The target is the 50S ribosomal protein L30e from a Thermoplasmatota archaeon, and the binder is a 126-residue nanobody.

Target sequence: MVDVEKAFKNMVKNGTVIFGNRQTRLTIKDGKAKLVVFSKNCPFFDDVTDLAKKHDVSMYQAKVNSVELGSICGKMYAVSMFAVIDDGGVNINQLVNQR

Starting nanobody: EVQLLESGGGLVQAGDSLRLSCAASGRTSSLSAMGWFRQAPGKEREFVAAINLSGGFTYYADSVKGRFTISRDNAKNTVYLQMNSLKPEDTAIYYCAATRFYFTDDPDDSSLYLYWGQGTQVTVSS

Modelled complex:
Amino acid sequence: MVDVEKAFKNMVKNGTVIFGNRQTRLTIKDGKAKLVVFSKNCPFFDDVTDLAKKHDVSMYQAKVNSVELGSICGKMYAVSMFAVIDDGGVNINQLVNQR
Amino acid sequence: EVQLLESGGGLVQAGDSLRLSCAASGRTSSLSAMGWFRQAPGKEREFVAAINLSGGFTYYADSVKGRFTISRDNAKNTVYLQMNSLKPEDTAIYYCAATRFYFTDDPDDSSLYLYWGQGTQVTVSS
Repeated sequence: MVDVEKAFKNMVKNGTVIFGNRQTRLTIKDGKAKLVVFSKNCPFFDDVTDLAKKHDVSMYQAKVNSVELGSICGKMYAVSMFAVIDDGGVNINQLVNQR
Repeated sequence: EVQLLESGGGLVQAGDSLRLSCAASGRTSSLSAMGWFRQAPGKEREFVAAINLSGGFTYYADSVKGRFTISRDNAKNTVYLQMNSLKPEDTAIYYCAATRFYFTDDPDDSSLYLYWGQGTQVTVSS
């Protein structure tokens, strides 16, 4: 049983994450993004996926909409995507790989 | 950029075995999973098997479970599909695919696979 919600909360609390379409794209281009997380039905999904692919950045598509993703990240607004620069010791590989 | 090269396809008889290989080259270091899809004439492409490259967890379509085994050699960036007890229904073009997306329980979502091979034909005669 994988608790991805808890992992995201810990990344925000203990790591460094950047929210939003513009800042995520810049973080990818600067080579700083370790992971890009998308909400379900993110409107820029294809464009940002193409950019992340070009820059060899790993990705995860959450199964929640942007309102729920924002809430998980402790935000008062919808979050359609965010970039992880420092995961704060959270290893999403291990969490998803334990399935 | 990642290139995938399949090999090992061919013509065999029902009940035979065949082993497919897929070699990945290029910028492979952040690939999270590789897998196999297949497409029979006049049908939609369907998921066959996938392997998570970091933990080695494997996933199989119900139609091949128990007969096919996916495995990997990370030192060579190569994934294998051992196909046993082949049936005429297994006839298809088999495509290797790779992704940088992590997933928990949806390895069969072809839209999340970013890189695709050219395919190798497997034909199983009765």

The site centres on the target strand from Met59 to Gln61 and its neighbouring helices and loops. The nanobody meets it mainly through CDR3, its third binding loop, with CDR1 and CDR2 alongside. Numbering is sequential along each chain, and every substitution is in the binder. All structures and binding outcomes here come from computation, with none measured experimentally.

Q: If we change Phe101 to Gly, do we lose affinity?

A: Yes, predicted affinity falls sharply. This CDR3 ring rests against the target's Phe38, Phe45, Thr49, Met59 and Tyr60. Glycine probably leaves that largely hydrophobic patch uncovered, and no reliable complex emerges.

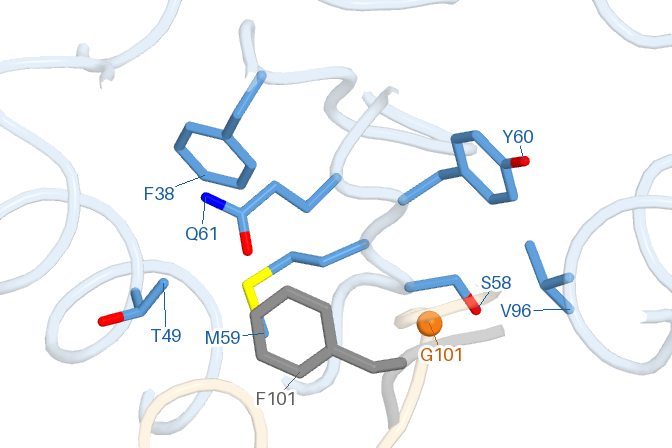
Phe101 to Gly near target Phe38, Met59 and Tyr60, with the old side chain gray, the new residue orange and target residues blue. Only one of the repeated predictions is pictured each time, with dashes for its possible hydrogen bonds; a bond that most other predictions lack is treated as absent in the text.

Q: Does Tyr102 to Trp leave binding better or worse than in the best design so far?

A: Far worse, as modelled. In CDR3, Tyr102 pairs backbones with target Met59, touches Leu35, Ile92 and Val96, and hydrogen-bonds to Ser58 and Asn93. The mutant has no convincing placement, perhaps because the larger indole fits poorly.

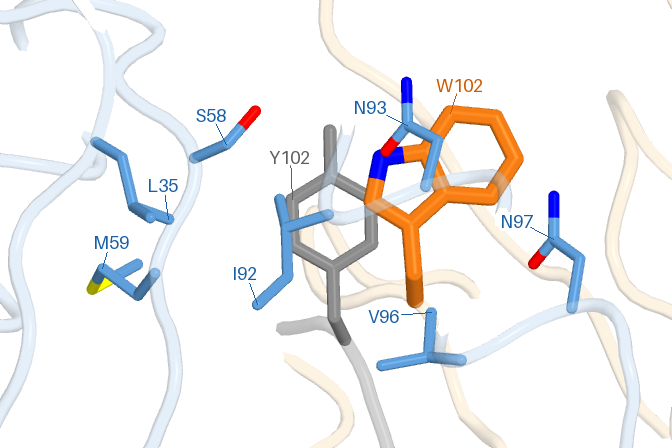
Tyr102 to Trp, overlaid on the earlier pose near target Ser58, Met59 and Asn93.

Q: If the binder carried Phe101 to Ile, would its binding get stronger?

A: No, it is predicted to weaken greatly, with no dependable pose. Isoleucine is still hydrophobic, so the patch around target Phe45 and Met59 seems to need the reach or flat face of a ring.

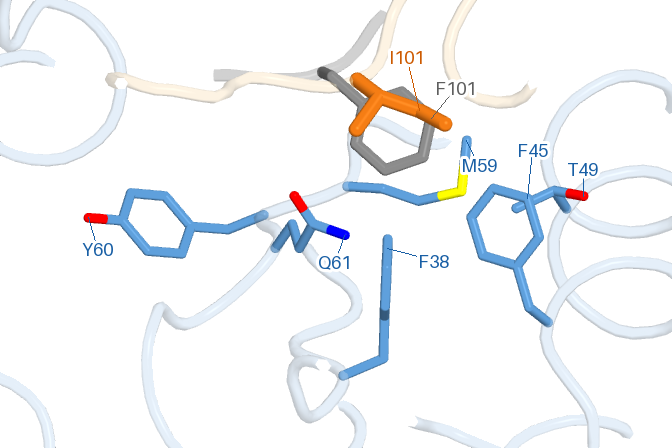
Phe101 to Ile near target Phe38, Phe45 and Met59.

Q: Will Gly55 to Tyr let the binder engage the target more strongly?

A: No, less strongly in the prediction. Gly55 in CDR2 has no steady partner, whereas tyrosine hydrogen-bonds to target Asn91 and touches Asn93 and Gln94. Meanwhile binder Tyr102 loses its hydrogen bond to Asn93, suggesting that the new contacts disturb existing ones.

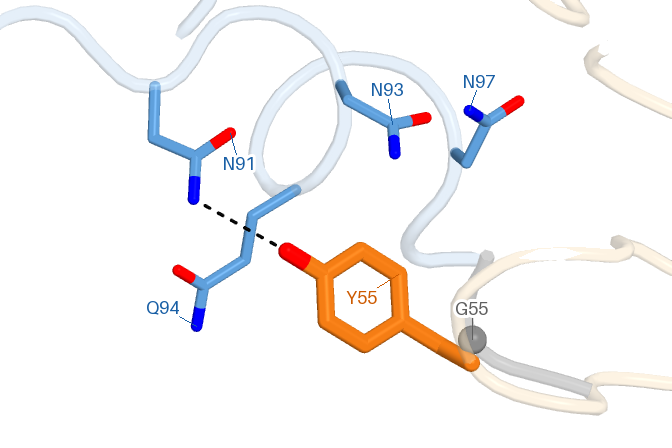
Gly55 to Tyr near target Asn91, Asn93 and Gln94.

Q: If we change Asp106 to Glu, do we lose affinity?

A: Yes, computed affinity drops steeply, and the pose becomes uncertain. Asp106 in CDR3 forms a salt bridge with target Lys63. Glutamate keeps the charge, so its extra length may upset that pairing or the loop's shape.

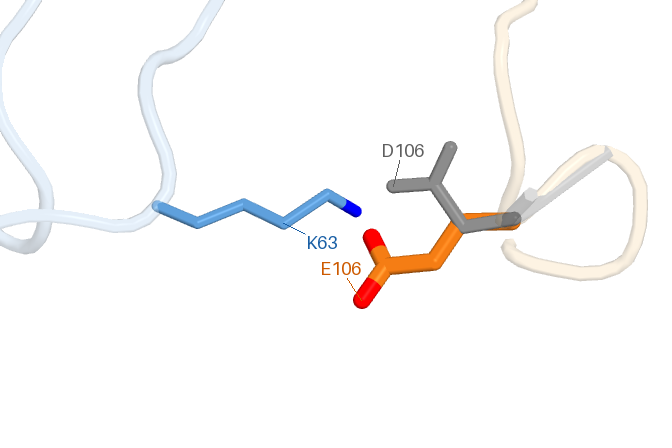
Asp106 to Glu, overlaid on the earlier pose near target Lys63.

Q: Do Ser54 to Val and Thr104 to Asp leave binding better or worse?

A: Much worse, with no reliable complex predicted. Ser54 in CDR2 grazes target Asn93 and Asn97, while Thr104 in CDR3 leans on target Val96. A charge beside valine could be costly, but either substitution may be responsible.

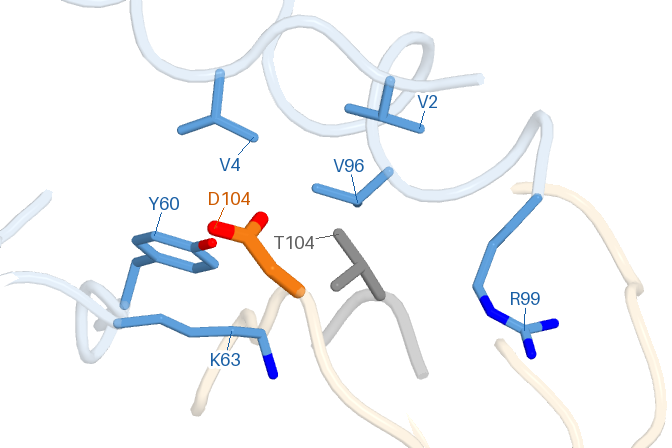
Thr104 to Asp, overlaid on the earlier pose near target Tyr60, Lys63 and Val96.

Q: If the binder carried Ser30 to Glu and Asn52 to Leu, would binding get stronger?

A: No, modelled binding weakens severely and the placement is unclear. Ser30 in CDR1 hydrogen-bonds to the backbone of target Asp56, and Asn52 in CDR2 brushes target Asn97. Glutamate might repel Asp56, though this mutant cannot isolate that effect.

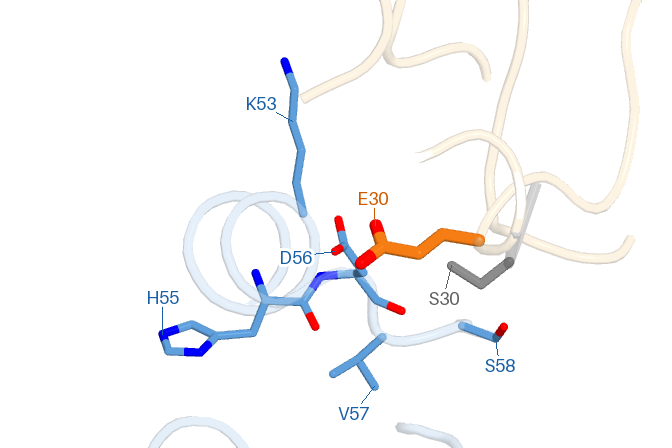
Ser30 to Glu, overlaid on the earlier pose near target Lys53 and Asp56.

Q: Will Gly55 to Asn with Tyr102 to His let the binder engage more strongly?

A: No, far less strongly, with no trustworthy pose computed. The smaller, more polar histidine may cover target Leu35, Ile92 and Val96 poorly. Losing the flexible glycine could also matter, although it has no steady contact.

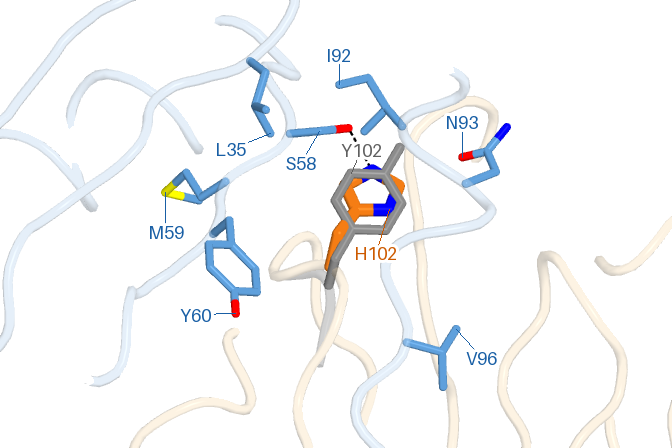
Tyr102 to His near target Leu35, Ile92 and Val96.

Q: If we change Arg27 to Ser, do we lose affinity?

A: No, predicted affinity is about the same. Arg27 in CDR1 lies against target Asp56 and forms a salt bridge with it. Serine hydrogen-bonds to Asp56 instead, which apparently suffices. The substitution is not carried forward.

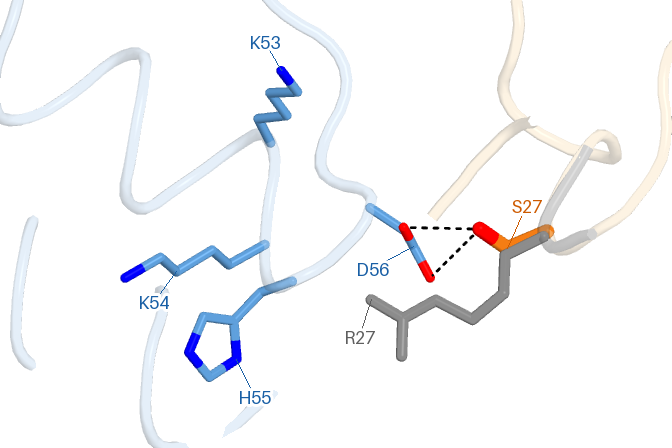
Arg27 to Ser near target His55 and Asp56.

Q: Do Asp105 to Asn and Leu112 to Ser leave binding better or worse?

A: Far worse in the model, which finds no secure placement. Within CDR3, asparagine removes a charge paired with target Lys63, and serine replaces a leucine that skims target Phe45 and Gln61. Either loss could contribute.

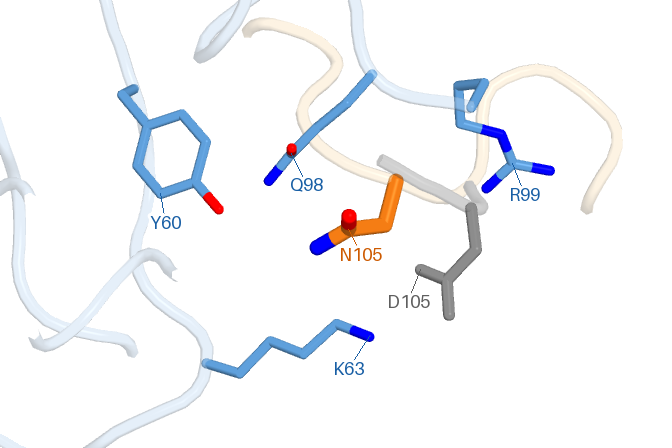
Asp105 to Asn near target Tyr60, Lys63 and Arg99.

Q: If the binder carried Leu112 to Ile, would binding get stronger?

A: No, it is expected to weaken greatly, leaving the pose unresolved. Leucine's faint contacts with target Phe45 and Gln61 do not explain this. Isoleucine branches closer to the backbone, which might distort CDR3.

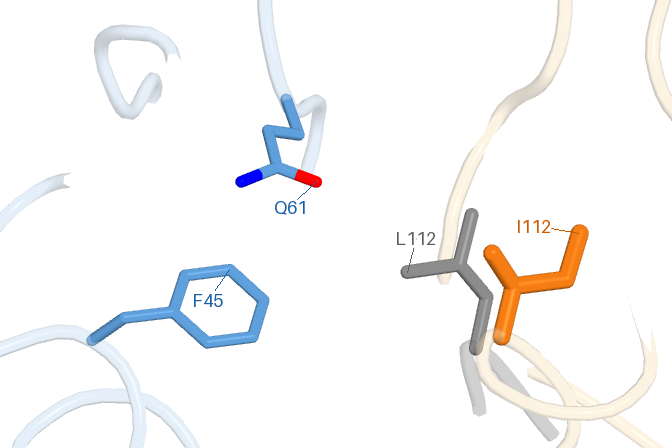
Leu112 to Ile near target Phe45 and Gln61.

Q: Will Arg27 to Glu with Phe57 to Tyr let the binder engage more strongly?

A: No, much less strongly, and no dependable complex is predicted. Glutamate puts a like charge near target Asp56, while tyrosine adds a hydroxyl to a CDR2 ring lying on target Asn97 and Gln98. Repulsion is plausible, but neither substitution is tested alone.

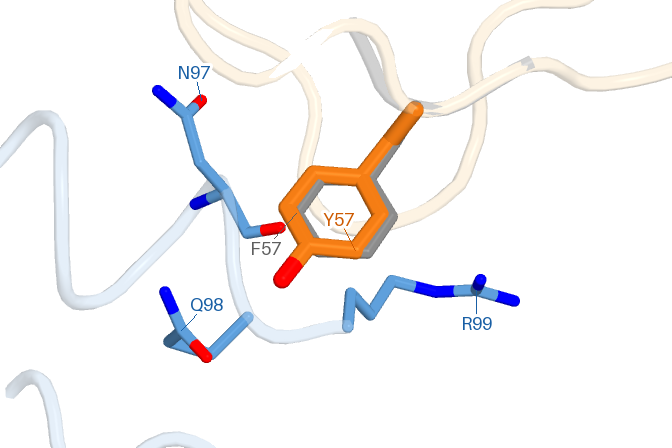
Phe57 to Tyr, overlaid on the earlier pose near target Asn97, Gln98 and Arg99.

Q: If we change Ser30 to Tyr, do we lose affinity?

A: Yes, modelled affinity falls a long way, with no clear pose. Serine sits close enough to hydrogen-bond to the backbone of target Asp56, so a bulky ring may lack room.

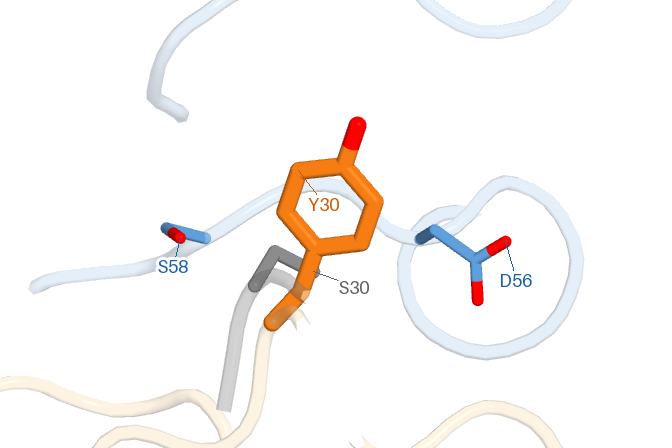
Ser30 to Tyr near target Asp56 and Ser58.

Q: Do Ser30 to Ile and Thr104 to Lys leave binding better or worse?

A: Far worse by prediction, and the placement is unreliable. Isoleucine adds bulk beside target Asp56, and lysine replaces the threonine on target Val96, bringing positive charge near Lys63. Either may hurt. The starting nanobody remains the best design so far.

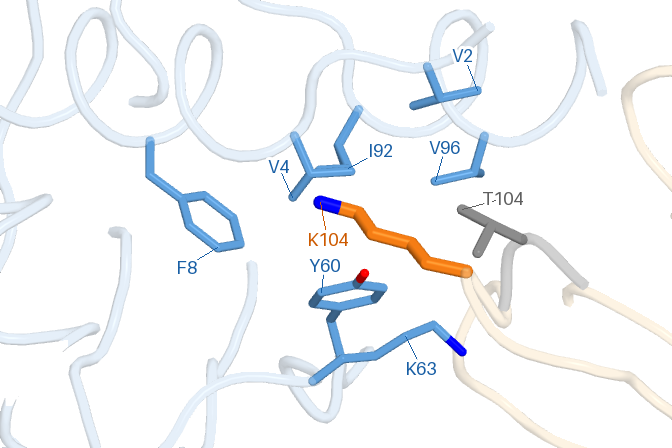
Thr104 to Lys, overlaid on the earlier pose near target Tyr60, Lys63 and Val96.

Q: If the binder carried Asp109 to Pro and Leu114 to Tyr, would binding get stronger?

A: Yes, predicted binding gets much stronger. In CDR3, Leu114 touches target Lys53 and hydrogen-bonds to it through its backbone. Tyrosine spreads across target Lys53, Asp56, Val57 and Met59 and hydrogen-bonds to the Val57 backbone, a good use of a ring with a polar tip. Position 109 has no steady contact before or after, though proline may stiffen the loop, so the credit cannot be divided.

Binder Arg100, Phe101 and Tyr102 gain packing against target Ser58, Gln61 and Tyr60, respectively. Target Asp56 loses its packing with binder Arg27, its hydrogen bond with Ser30 and its salt bridge with Arg100. Both substitutions are carried forward.

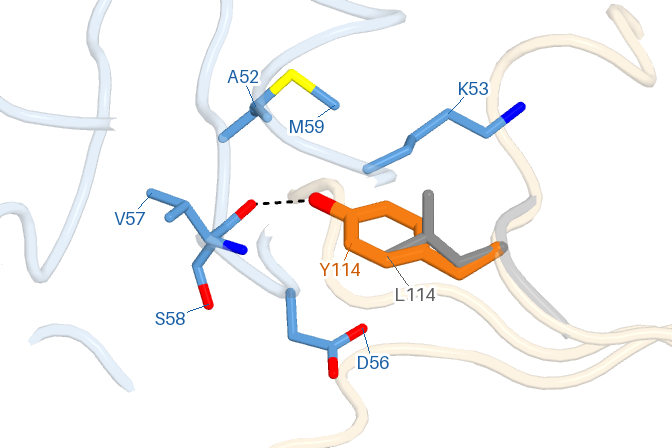
Leu114 to Tyr near target Lys53, Val57 and Met59, with the old binder overlaid on the new pose.

Q: Will Tyr102 to Lys with Tyr113 to Leu let this new design engage more strongly?

A: No, far less strongly, with no credible pose modelled. Lysine removes the ring lying against target Leu35, Ser58, Tyr60, Ile92 and Asn93. Leucine replaces a CDR3 tyrosine whose backbone hydrogen-bonds to target Lys53. Either ring may be missed.

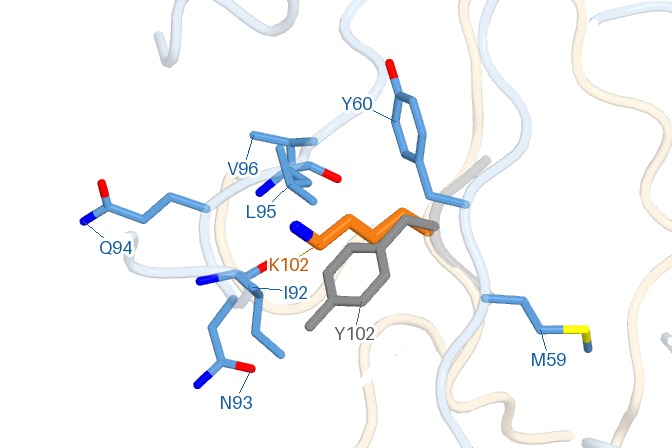
Tyr102 to Lys, overlaid on the earlier pose near target Met59, Tyr60 and Ile92.

Q: If we change Tyr113 to Val, do we lose affinity?

A: Yes, computed affinity falls heavily and the pose is in doubt. Tyr113 meets target Lys53 through its backbone, which valine also has, so contacts do not explain the loss. The ring may support the loop's own fold.

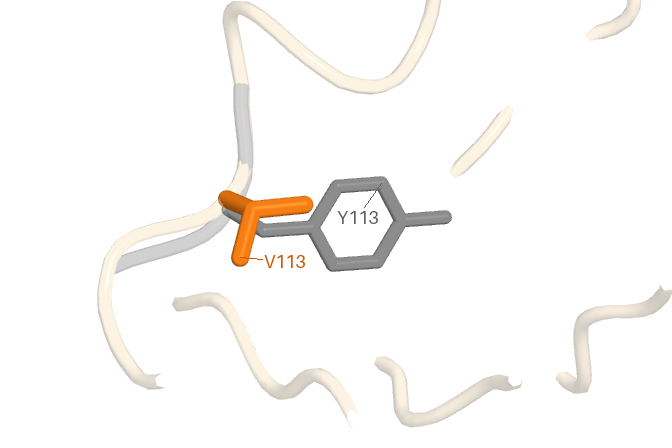
Tyr113 to Val, overlaid on the earlier pose, with no target residue close enough to draw.

Q: Does Thr104 to Pro leave binding better or worse than in the best design so far?

A: Better, as predicted. Threonine at this stage touches target Tyr60 and Lys63, whereas proline touches Gln61 and Lys63. Binder Tyr102 gains a backbone pairing with target Gln61, while giving up contact with Leu35 and Ile92 and its hydrogen bond to Asn93. Binder Arg100 regains its salt bridge with target Asp56, and binder Leu112 reaches target Thr49. Proline's restricted backbone may help align CDR3 along the strand. The substitution is kept.

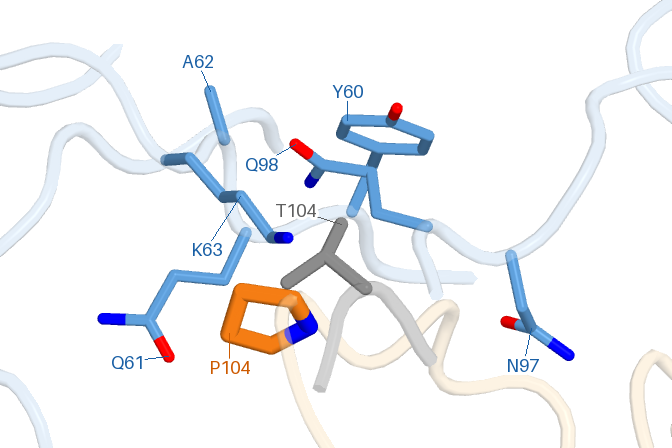
Thr104 to Pro near target Tyr60, Gln61 and Lys63.

Q: If the binder carried Asp105 to Arg, would binding get stronger?

A: No, it is expected to weaken greatly. Aspartate only brushes target Lys63, and arginine grazes target Lys40 and Arg99 instead. Binder Tyr102 regains target Leu35 but loses its backbone pairing with Gln61, while binder Phe57 and Leu112 leave target Arg99 and Thr49, respectively. A positive charge among these basic target residues may push the loop out of place.

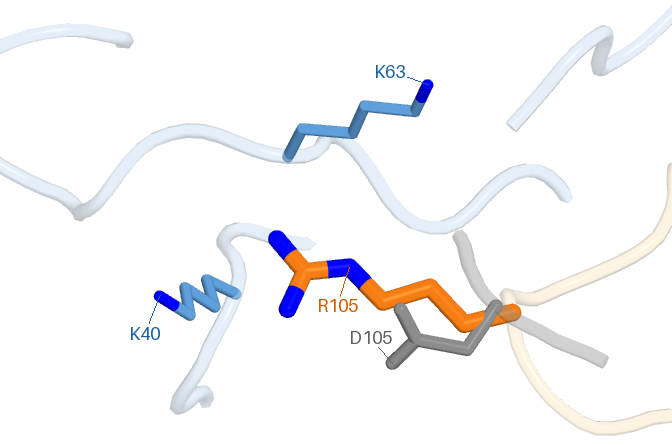
Asp105 to Arg near target Lys40 and Lys63.

The best design overall carries Thr104 to Pro, Asp109 to Pro and Leu114 to Tyr. It is predicted to bind far better than the start, with a confidently modelled interface.

Final nanobody: EVQLLESGGGLVQAGDSLRLSCAASGRTSSLSAMGWFRQAPGKEREFVAAINLSGGFTYYADSVKGRFTISRDNAKNTVYLQMNSLKPEDTAIYYCAATRFYFPDDPDPSSLYYYWGQGTQVTVSS

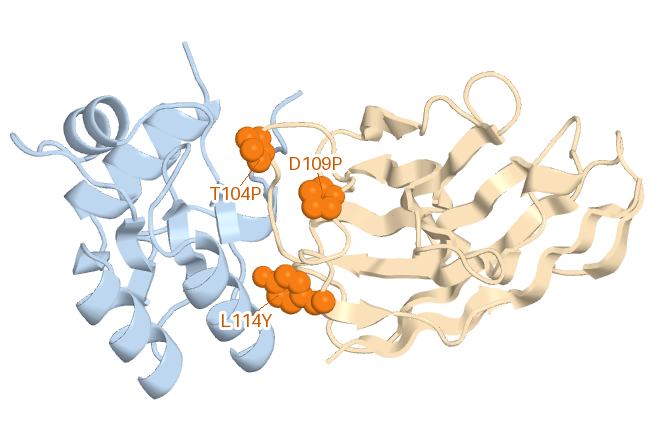
The final complex, with the target pale blue, the binder pale orange and the side chains that differ from the start as orange spheres.

For this target, the predictions favor a CDR3 that pairs its backbone with the target strand, through Arg100 to Met59 and through Tyr102 to Met59 and Gln61. Aromatic side chains flank that pairing: binder Phe101 covers target Phe45 and Met59, and binder Tyr102 lies against target Tyr60, Leu95 and Val96. Proline suits binder position 104, and Tyr114, which reaches the target's Val57 backbone, is favored together with Pro109.

They also favor complementary charge, with binder Arg100 facing target Asp56, arginine or serine at binder position 27, and aspartates at 105 and 106 toward target Lys63. Binder Leu112 and Tyr113 are best retained, despite their modest contacts. The predictions argue against large rings at binder positions 30 and 55, positive charge at 105, and the replacements tried for Phe101 and Tyr102. Even conservative CDR3 substitutions, such as Asp106 to Glu or Leu112 to Ile, can carry a large predicted cost.